The target is an N-acetyltransferase domain-containing protein, possibly a single domain of it.

Target sequence: MLNKIVPYEENYHDNLIDIWYKAVCHTHTFLTDEDIEFYHQMLQNGALNEVEIWLELNENKEPTGFIGLDGAKIEMLFVDPKYHGRGIGSRLIKHAEKLKGSNLQVDVNEQNDGAYTFYKRFGFVQIGRSELDSSGRPFPLLHLVIKS

Starting nanobody, numbered sequentially: DVQLVESGGGLVNPGGSLRLSCAASGRTSSTRLTGWFRQAPGKEREFVVAIFRKGGTFDAVSLEGRFTISRDNAKNTVYLQINSLRPEDTAVYYCASLRRLAGLHEPMPEFGFYWGQGTLVTVSS

Predicted structure:
Amino acid sequence: MLNKIVPYEENYHDNLIDIWYKAVCHTHTFLTDEDIEFYHQMLQNGALNEVEIWLELNENKEPTGFIGLDGAKIEMLFVDPKYHGRGIGSRLIKHAEKLKGSNLQVDVNEQNDGAYTFYKRFGFVQIGRSELDSSGRPFPLLHLVIKS
Amino acid sequence: DVQLVESGGGLVNPGGSLRLSCAASGRTSSTRLTGWFRQAPGKEREFVVAIFRKGGTFDAVSLEGRFTISRDNAKNTVYLQINSLRPEDTAVYYCASLRRLAGLHEPMPEFGFYWGQGTLVTVSS
């Protein structure tokens, strides 16, 4: 059976938080346990209500990844590490492009070469850069827009 | 950009209450989360409580629910109500605004917070 992309409903809340947590723990050695706990609390307590969420279900109706949108801006994109390499991220972005048009935008951390490479291969191009020093950390963001 | 101005700090007696205000100006439409942090003398900054643009709230569990956040969207102002004040609540209280929830194939290593200048709360001992 083909996988399905469906809109978010509250019954998926805990599954999506678990996907986020697994993704963080899989990829992010530079975050402290306190950082992870803060973002975990933030996500548990309302972050998924702040954006338009779409998720992919596998053949067993289990969520495997999700995308969060604010208009044409991609605010979140997470794929369960167990399901990496199966095109889930690309399908979620194609779904977003179908919904919002070909002017999708995303910000990526400059130090995240993997995310930058992924979006570049999908067809995003850099249009700007910002420094993230308001929290006292020099973690610049690259501003990307899709070229289709 | 977003600018944040706190007010309402001062000297209070133990058991008293204070209400702090955080007025936001500038590009407030991109703000997703506004919250309060505090820093006591000689300690690291700690999270107190936050509110999402759409109304969800969360707080630091160790503060036992004595800190309540609310928002007036018409005034672009967020309030912190502090009840049953204790001497250990003495700190500079900072308002902070998180403009984006960006977290791509990885969660955000850090979002850019906009910070206010802080307002001092002193609880007499």

All structures and outcomes here came from computational prediction, and no binding was measured.

## Mutant 1

The starting nanobody, serving as the template, received p.Lys54Tyr and p.Phe58Ile in CDR2, and p.Gly103Asn and p.His105Val in CDR3. On the target, Lys54 had hydrogen-bonded to Asn49 and Glu50, Phe58 had covered Phe38, Gln41, Met42 and Asn45, Gly103 had bonded backbone to backbone with Glu75, and His105 had touched Ala115.

The mutant was a far poorer predicted binder, with no reliable placement on the target. Losing aromatic coverage or glycine's flexibility might have contributed.

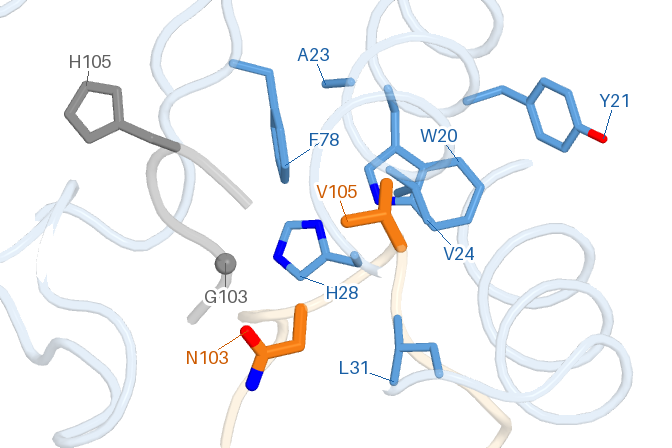
Mutations p.His105Val and p.Gly103Asn near target Trp20, His28 and Phe78, with old side chains gray, new ones orange and target residues blue. Dashes in these pictures mark polar contacts in a single prediction; some don't hold up in repeat predictions, and the text doesn't count them.

## Mutant 2

This mutant combined p.Phe52Asn, p.Arg53Ser and p.Gly56Tyr in CDR2 with p.Pro109Tyr in CDR3. Phe52 had rested on target Met42, Asn45, Gly46, Ala47 and Glu50. Arg53 and Gly56 had grazed target Glu50 and Asn45 respectively, and Pro109 had met target Asn109.

It was a much poorer predicted binder and could not be positioned confidently. Polar asparagine may have replaced phenylalanine badly on that partly nonpolar patch, though the mutations could not be separated.

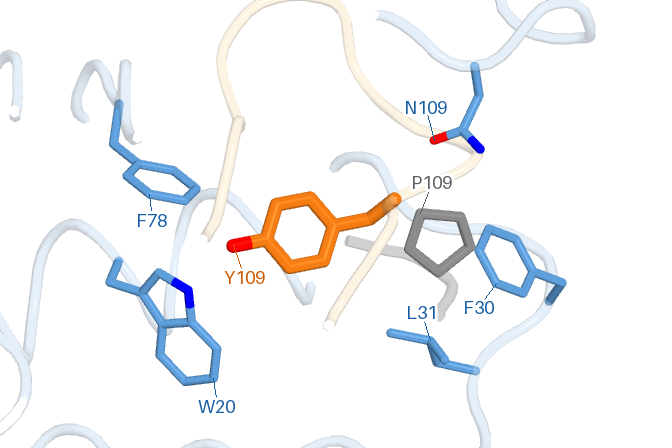
Mutation p.Pro109Tyr with target Trp20, Phe30, Leu31, Phe78 and Asn109.

## Mutant 3

Here p.Phe52Glu, p.Thr57Ser, p.Gly103Val and p.Phe111Asn were introduced. Phe52 had occupied the target's Met42–Glu50 patch, Thr57 had brushed Asn45, Gly103 had bonded to Glu75, and Phe111 had leaned on Tyr39.

A far poorer predicted binder resulted, again without a dependable pose. The new glutamate might have repelled target Glu50, and branched valine might have strained CDR3.

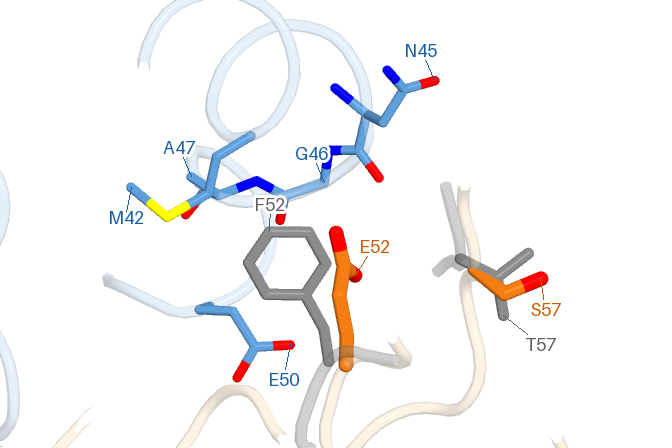
Mutations p.Phe52Glu and p.Thr57Ser with target Met42, Asn45 and Glu50.

## Mutant 4

CDR1 received p.Leu33Ile, and CDR3 received p.Leu98Val, p.Pro107Thr and p.Phe113Tyr. Leu33 and, faintly, Leu98 had touched target Met42. Pro107 had lain against target His28, while Phe113 had contacted Phe38 and hydrogen-bonded through its backbone to Ser134.

This was a poorer predicted binder. The pose shifted, with Val98 reaching target Phe38 and Tyr39, Thr107 bonding to His28 and Tyr113 to Asp35. The Ser134 bond disappeared, as did binder Leu104's contact with target Tyr119, and those losses perhaps outweighed the gains.

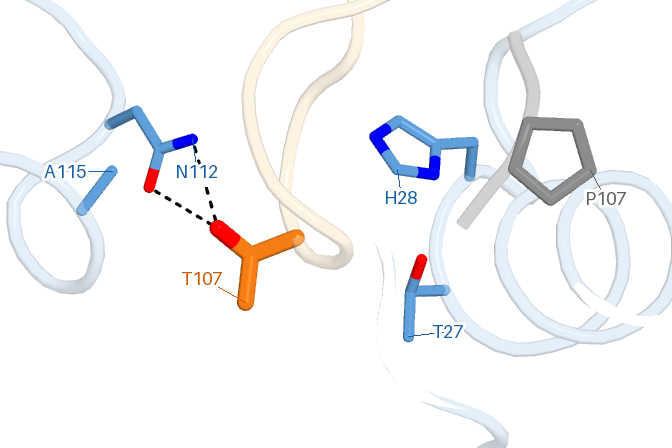
Mutation p.Pro107Thr with target Thr27, His28, Asn112 and Ala115.

## Mutant 5

The mutations were p.Gly112Ser and p.Phe113Thr in CDR3. Gly112 had no lasting contact, whereas Phe113 had engaged target Phe38 and Ser134.

The mutant was about as good a predicted binder as the template. Both new residues only skimmed target Ser134, but in a shifted pose binder Arg53 formed a salt bridge with target Glu50, and binder Pro109 reached target Tyr39 and Met42. These may have compensated for the missing ring.

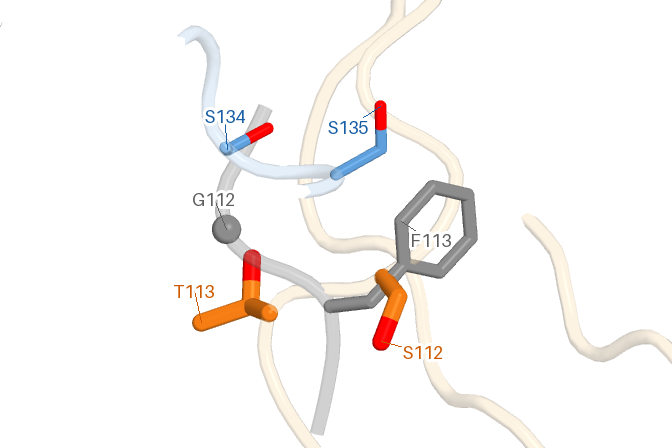
Mutations p.Phe113Thr and p.Gly112Ser with target Ser134 and Ser135.

## Mutant 6

This mutant carried p.Phe52Tyr, p.Phe58Met, p.Leu104Lys and p.Glu110Gln. The phenylalanines had shared the target surface around Met42 and Asn45, Leu104 had pressed on target Tyr119, and Glu110 had grazed target Phe139.

It proved a far poorer predicted binder, and its placement was uncertain. Putting a charge where leucine had met an aromatic ring was one plausible cause, and disturbing both phenylalanines was another.

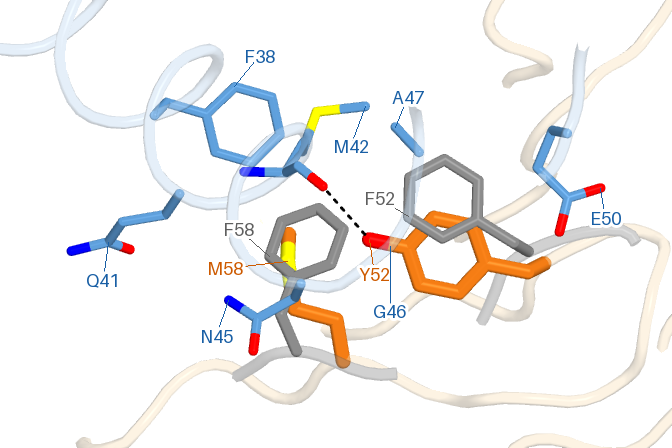
Mutations p.Phe52Tyr and p.Phe58Met with target Phe38, Met42, Asn45 and Glu50.

## Mutant 7

Next, p.Lys54Arg was paired with p.Pro109Ile. Lys54 had bonded to target Asn49 and Glu50, and Pro109 had touched target Asn109.

Neither a better nor a poorer predicted binder emerged. Arg54 kept the Glu50 contacts but not the Asn49 bond, and Ile109 found no steady partner. As the pose moved, binder Leu104 left target Tyr119 while binder Arg99 and Arg100 reached target Ser134, apparently an even trade.

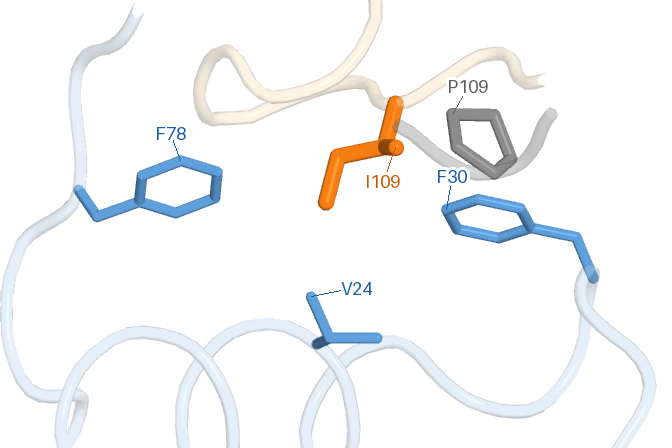
Mutation p.Pro109Ile with target Val24, Phe30 and Phe78.

## Mutant 8

CDR3 received p.His105Gly and p.Glu106Ser. His105 had touched target Ala115, and Glu106 had hydrogen-bonded to target Asn112.

The result was a comparable predicted binder. In an altered pose, Gly105 and Ser106 bonded through their backbones to target Leu77 and His28 respectively, suggesting that main-chain contacts could stand in for these side chains.

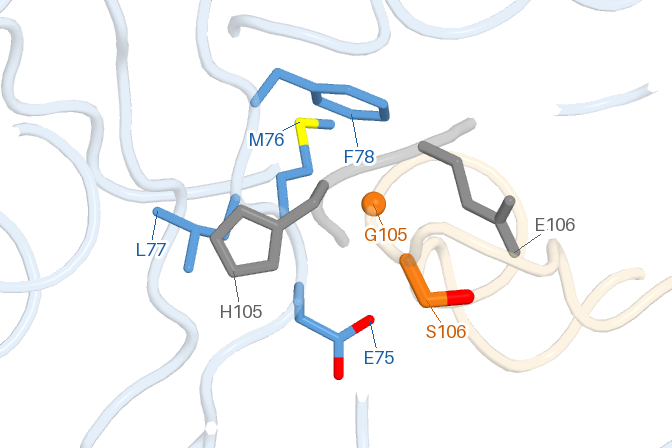
Mutations p.His105Gly and p.Glu106Ser with target Glu75, Met76, Leu77 and Phe78.

## Mutant 9

The mutations were p.Arg32Gln in CDR1 and p.Arg99Thr, p.Leu104Glu and p.Gly112Ile in CDR3. Arg32 had formed a salt bridge with target Asp70 and bonded to Glu50's backbone. Arg99 had grazed target Leu132, Leu104 had met target Tyr119, and Gly112 had no steady partner.

The mutant was a poorer predicted binder. Its pose shifted, with Gln32 bonding to target Glu75, Glu104 lying against Phe118, and Ile112 reaching Leu132 and Phe139. Losing the salt bridge and placing a charge against a nonpolar ring were the likeliest costs.

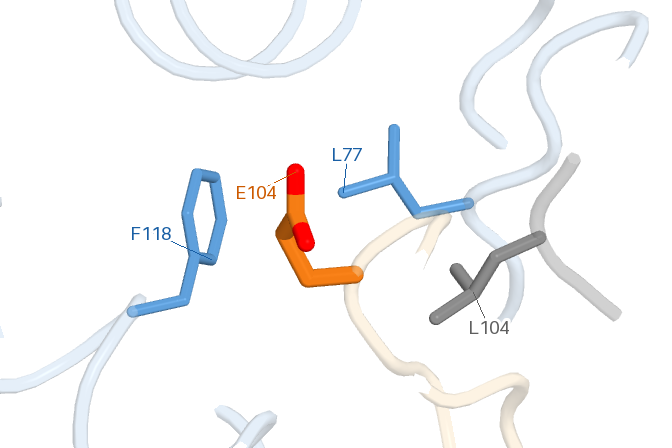
Mutation p.Leu104Glu with target Leu77 and Phe118.

## Mutant 10

This mutant combined p.Phe52Arg, p.Lys54Asn, p.Pro107Arg and p.Glu110Gly. On the target, Phe52 had covered the Met42–Glu50 patch, Lys54 had held Asn49 and Glu50, Pro107 had touched His28, and Glu110 had brushed Phe139.

It was a much poorer predicted binder, lacking any trustworthy pose. Arginine may have suited the nonpolar part of Phe52's patch badly, though the other mutations could also have been responsible.

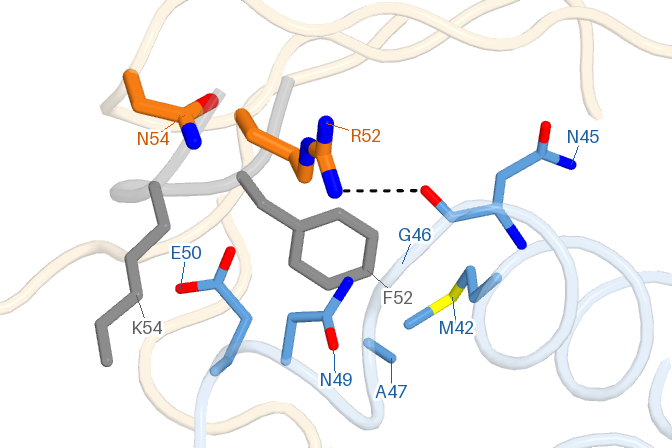
Mutations p.Phe52Arg and p.Lys54Asn with target Met42, Asn49 and Glu50.

## Mutant 11

Here p.Lys54Arg accompanied p.Glu106Gly. Lys54 had bonded to target Asn49 and Glu50, and Glu106 to target Asn112.

As a predicted binder, the mutant was level with the template. Arg54 retained Glu50, while Gly106 merely grazed target His28. As in mutant 8, the bond to Asn112 seemed dispensable.

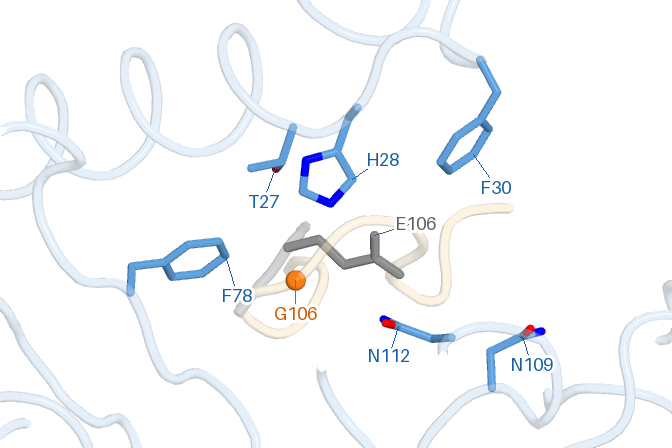
Mutation p.Glu106Gly with target His28, Asn109 and Asn112.

## Mutant 12

The mutations were p.Arg53His and p.Pro107Phe. Arg53 had lightly touched target Glu50, and Pro107 had rested on target His28.

This gave an essentially equivalent predicted binder. His53 remained marginal and Phe107 settled against target Phe78, probably exchanging one ring contact for another.

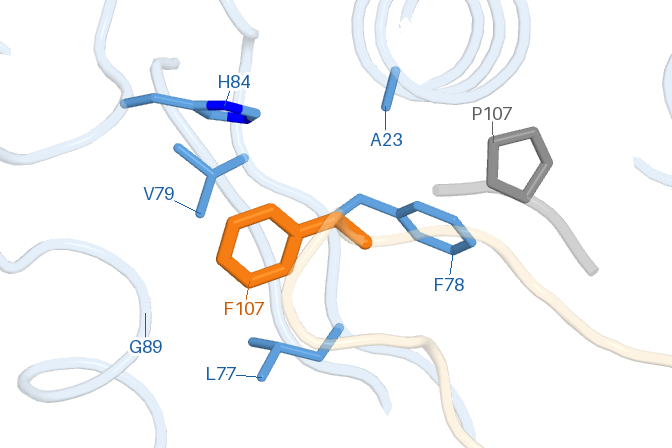
Mutation p.Pro107Phe with target Ala23, Leu77 and Phe78.

## Mutant 13

CDR2 of the starting nanobody received p.Phe52Leu and p.Lys54Arg. Phe52 had spanned target Met42, Asn45, Gly46, Ala47 and Glu50, and Lys54 had bonded to target Asn49 and Glu50.

The mutant was a better predicted binder and became the template. Leu52 touched Met42, Gly46 and Glu50, while Arg54 preserved lysine's hydrogen bonds. A smaller, still nonpolar residue may have fitted the patch more easily. Mutants 7 and 11 had carried p.Lys54Arg without gain, which pointed toward leucine or the pairing, but neither mutation was tested alone.

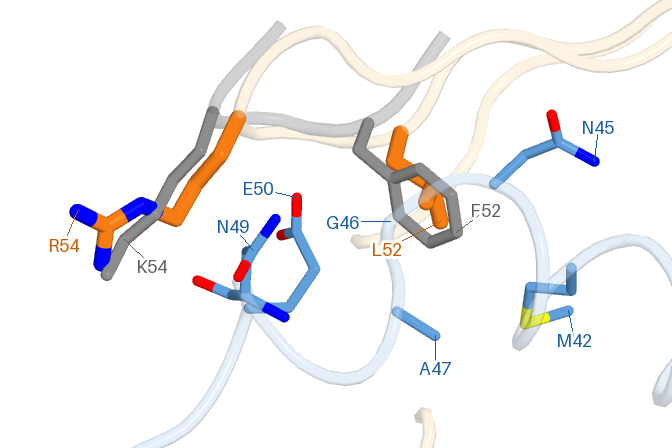
Mutations p.Phe52Leu and p.Lys54Arg with target Met42, Gly46, Asn49 and Glu50.

## Mutant 14

The new template received p.Leu101Phe and p.Phe111Tyr in CDR3. In its pose, Leu101 had touched target Glu50, and Phe111 had lain on target Phe139 and Leu141.

The mutant was a similar predicted binder and was not retained. Phe101 spread across target Met42, Ala47, Val51, Glu75 and Met76, while Tyr111 kept only Phe139. The contacts did not explain why this broader coverage brought no gain.

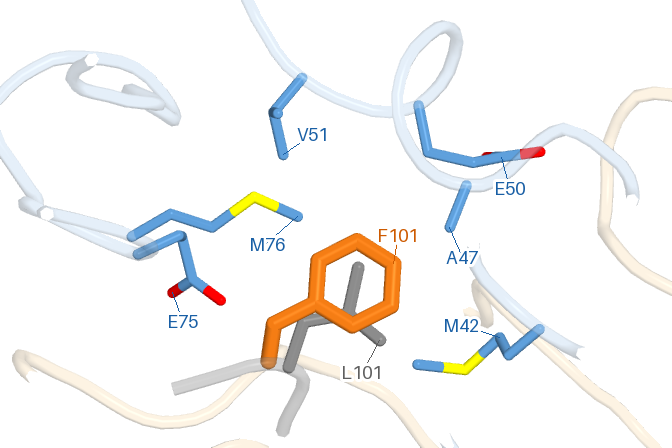
Mutation p.Leu101Phe with target Met42, Ala47, Val51 and Met76.

## Mutant 15

Mutant 13 received p.Arg32Lys, p.Arg100Ser, p.Leu104Ile and p.Glu110Asp. Arg32 had formed salt bridges with target Asp70 and Glu75. Arg100 had paired with target Asp107 but sat near the like-charged Lys73. Leu104 had touched target Phe78, and Glu110 had grazed target Arg137.

A better predicted binder resulted, and all these mutations were kept. Lys32 retained the Asp70 bridge, and Ser100 hydrogen-bonded to Glu75. Ile104 nestled among target Trp20, Met42, Leu43, Met76 and Phe78, its backbone bonding to Trp20. Fuller hydrophobic burial and relief from Lys73 repulsion plausibly helped, despite Asp110 lying near target Asp133, but no single mutation could be credited.

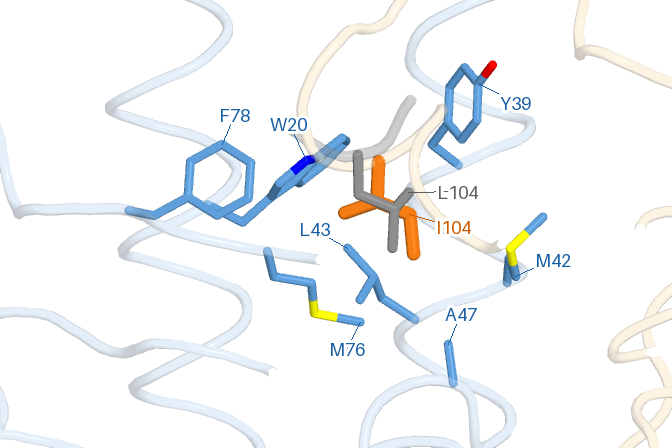
Mutation p.Leu104Ile with target Trp20, Met42, Leu43, Met76 and Phe78.

## What the predictions favored

Mutant 15 was the best design, combining its own mutations with p.Phe52Leu and p.Lys54Arg. It was a far better predicted binder than the starting nanobody, with a moderately confident interface.

Final sequence: DVQLVESGGGLVNPGGSLRLSCAASGRTSSTKLTGWFRQAPGKEREFVVAILRRGGTFDAVSLEGRFTISRDNAKNTVYLQINSLRPEDTAVYYCASLRSLAGIHEPMPDFGFYWGQGTLVTVSS

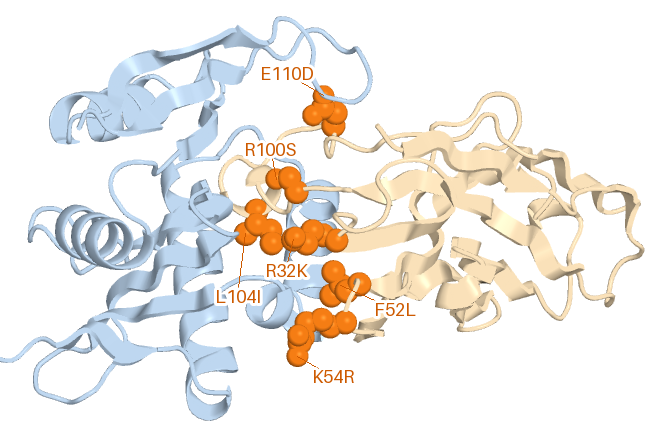
The final complex, with the target pale blue, the binder pale orange and side chains differing from the start as orange spheres.

The predictions favored nonpolar binder residues at the core: isoleucine at 104 in the target's Trp20–Met76–Phe78 pocket, leucine at 52 against target Gly46 and Glu50, and phenylalanine at 58 over target Phe38 and Met42. Around these, they favored a positive residue at binder position 32 for target Asp70, arginine or lysine at 54 for target Asn49 and Glu50, and a small polar residue at 100 for target Glu75. Binder positions 105–107 tolerated varied side chains.

Choices to avoid were polar or charged residues at binder position 52, charges at 104, and replacement of Phe58 or Gly103. Each appeared only in poorer predicted binders, though always alongside other mutations.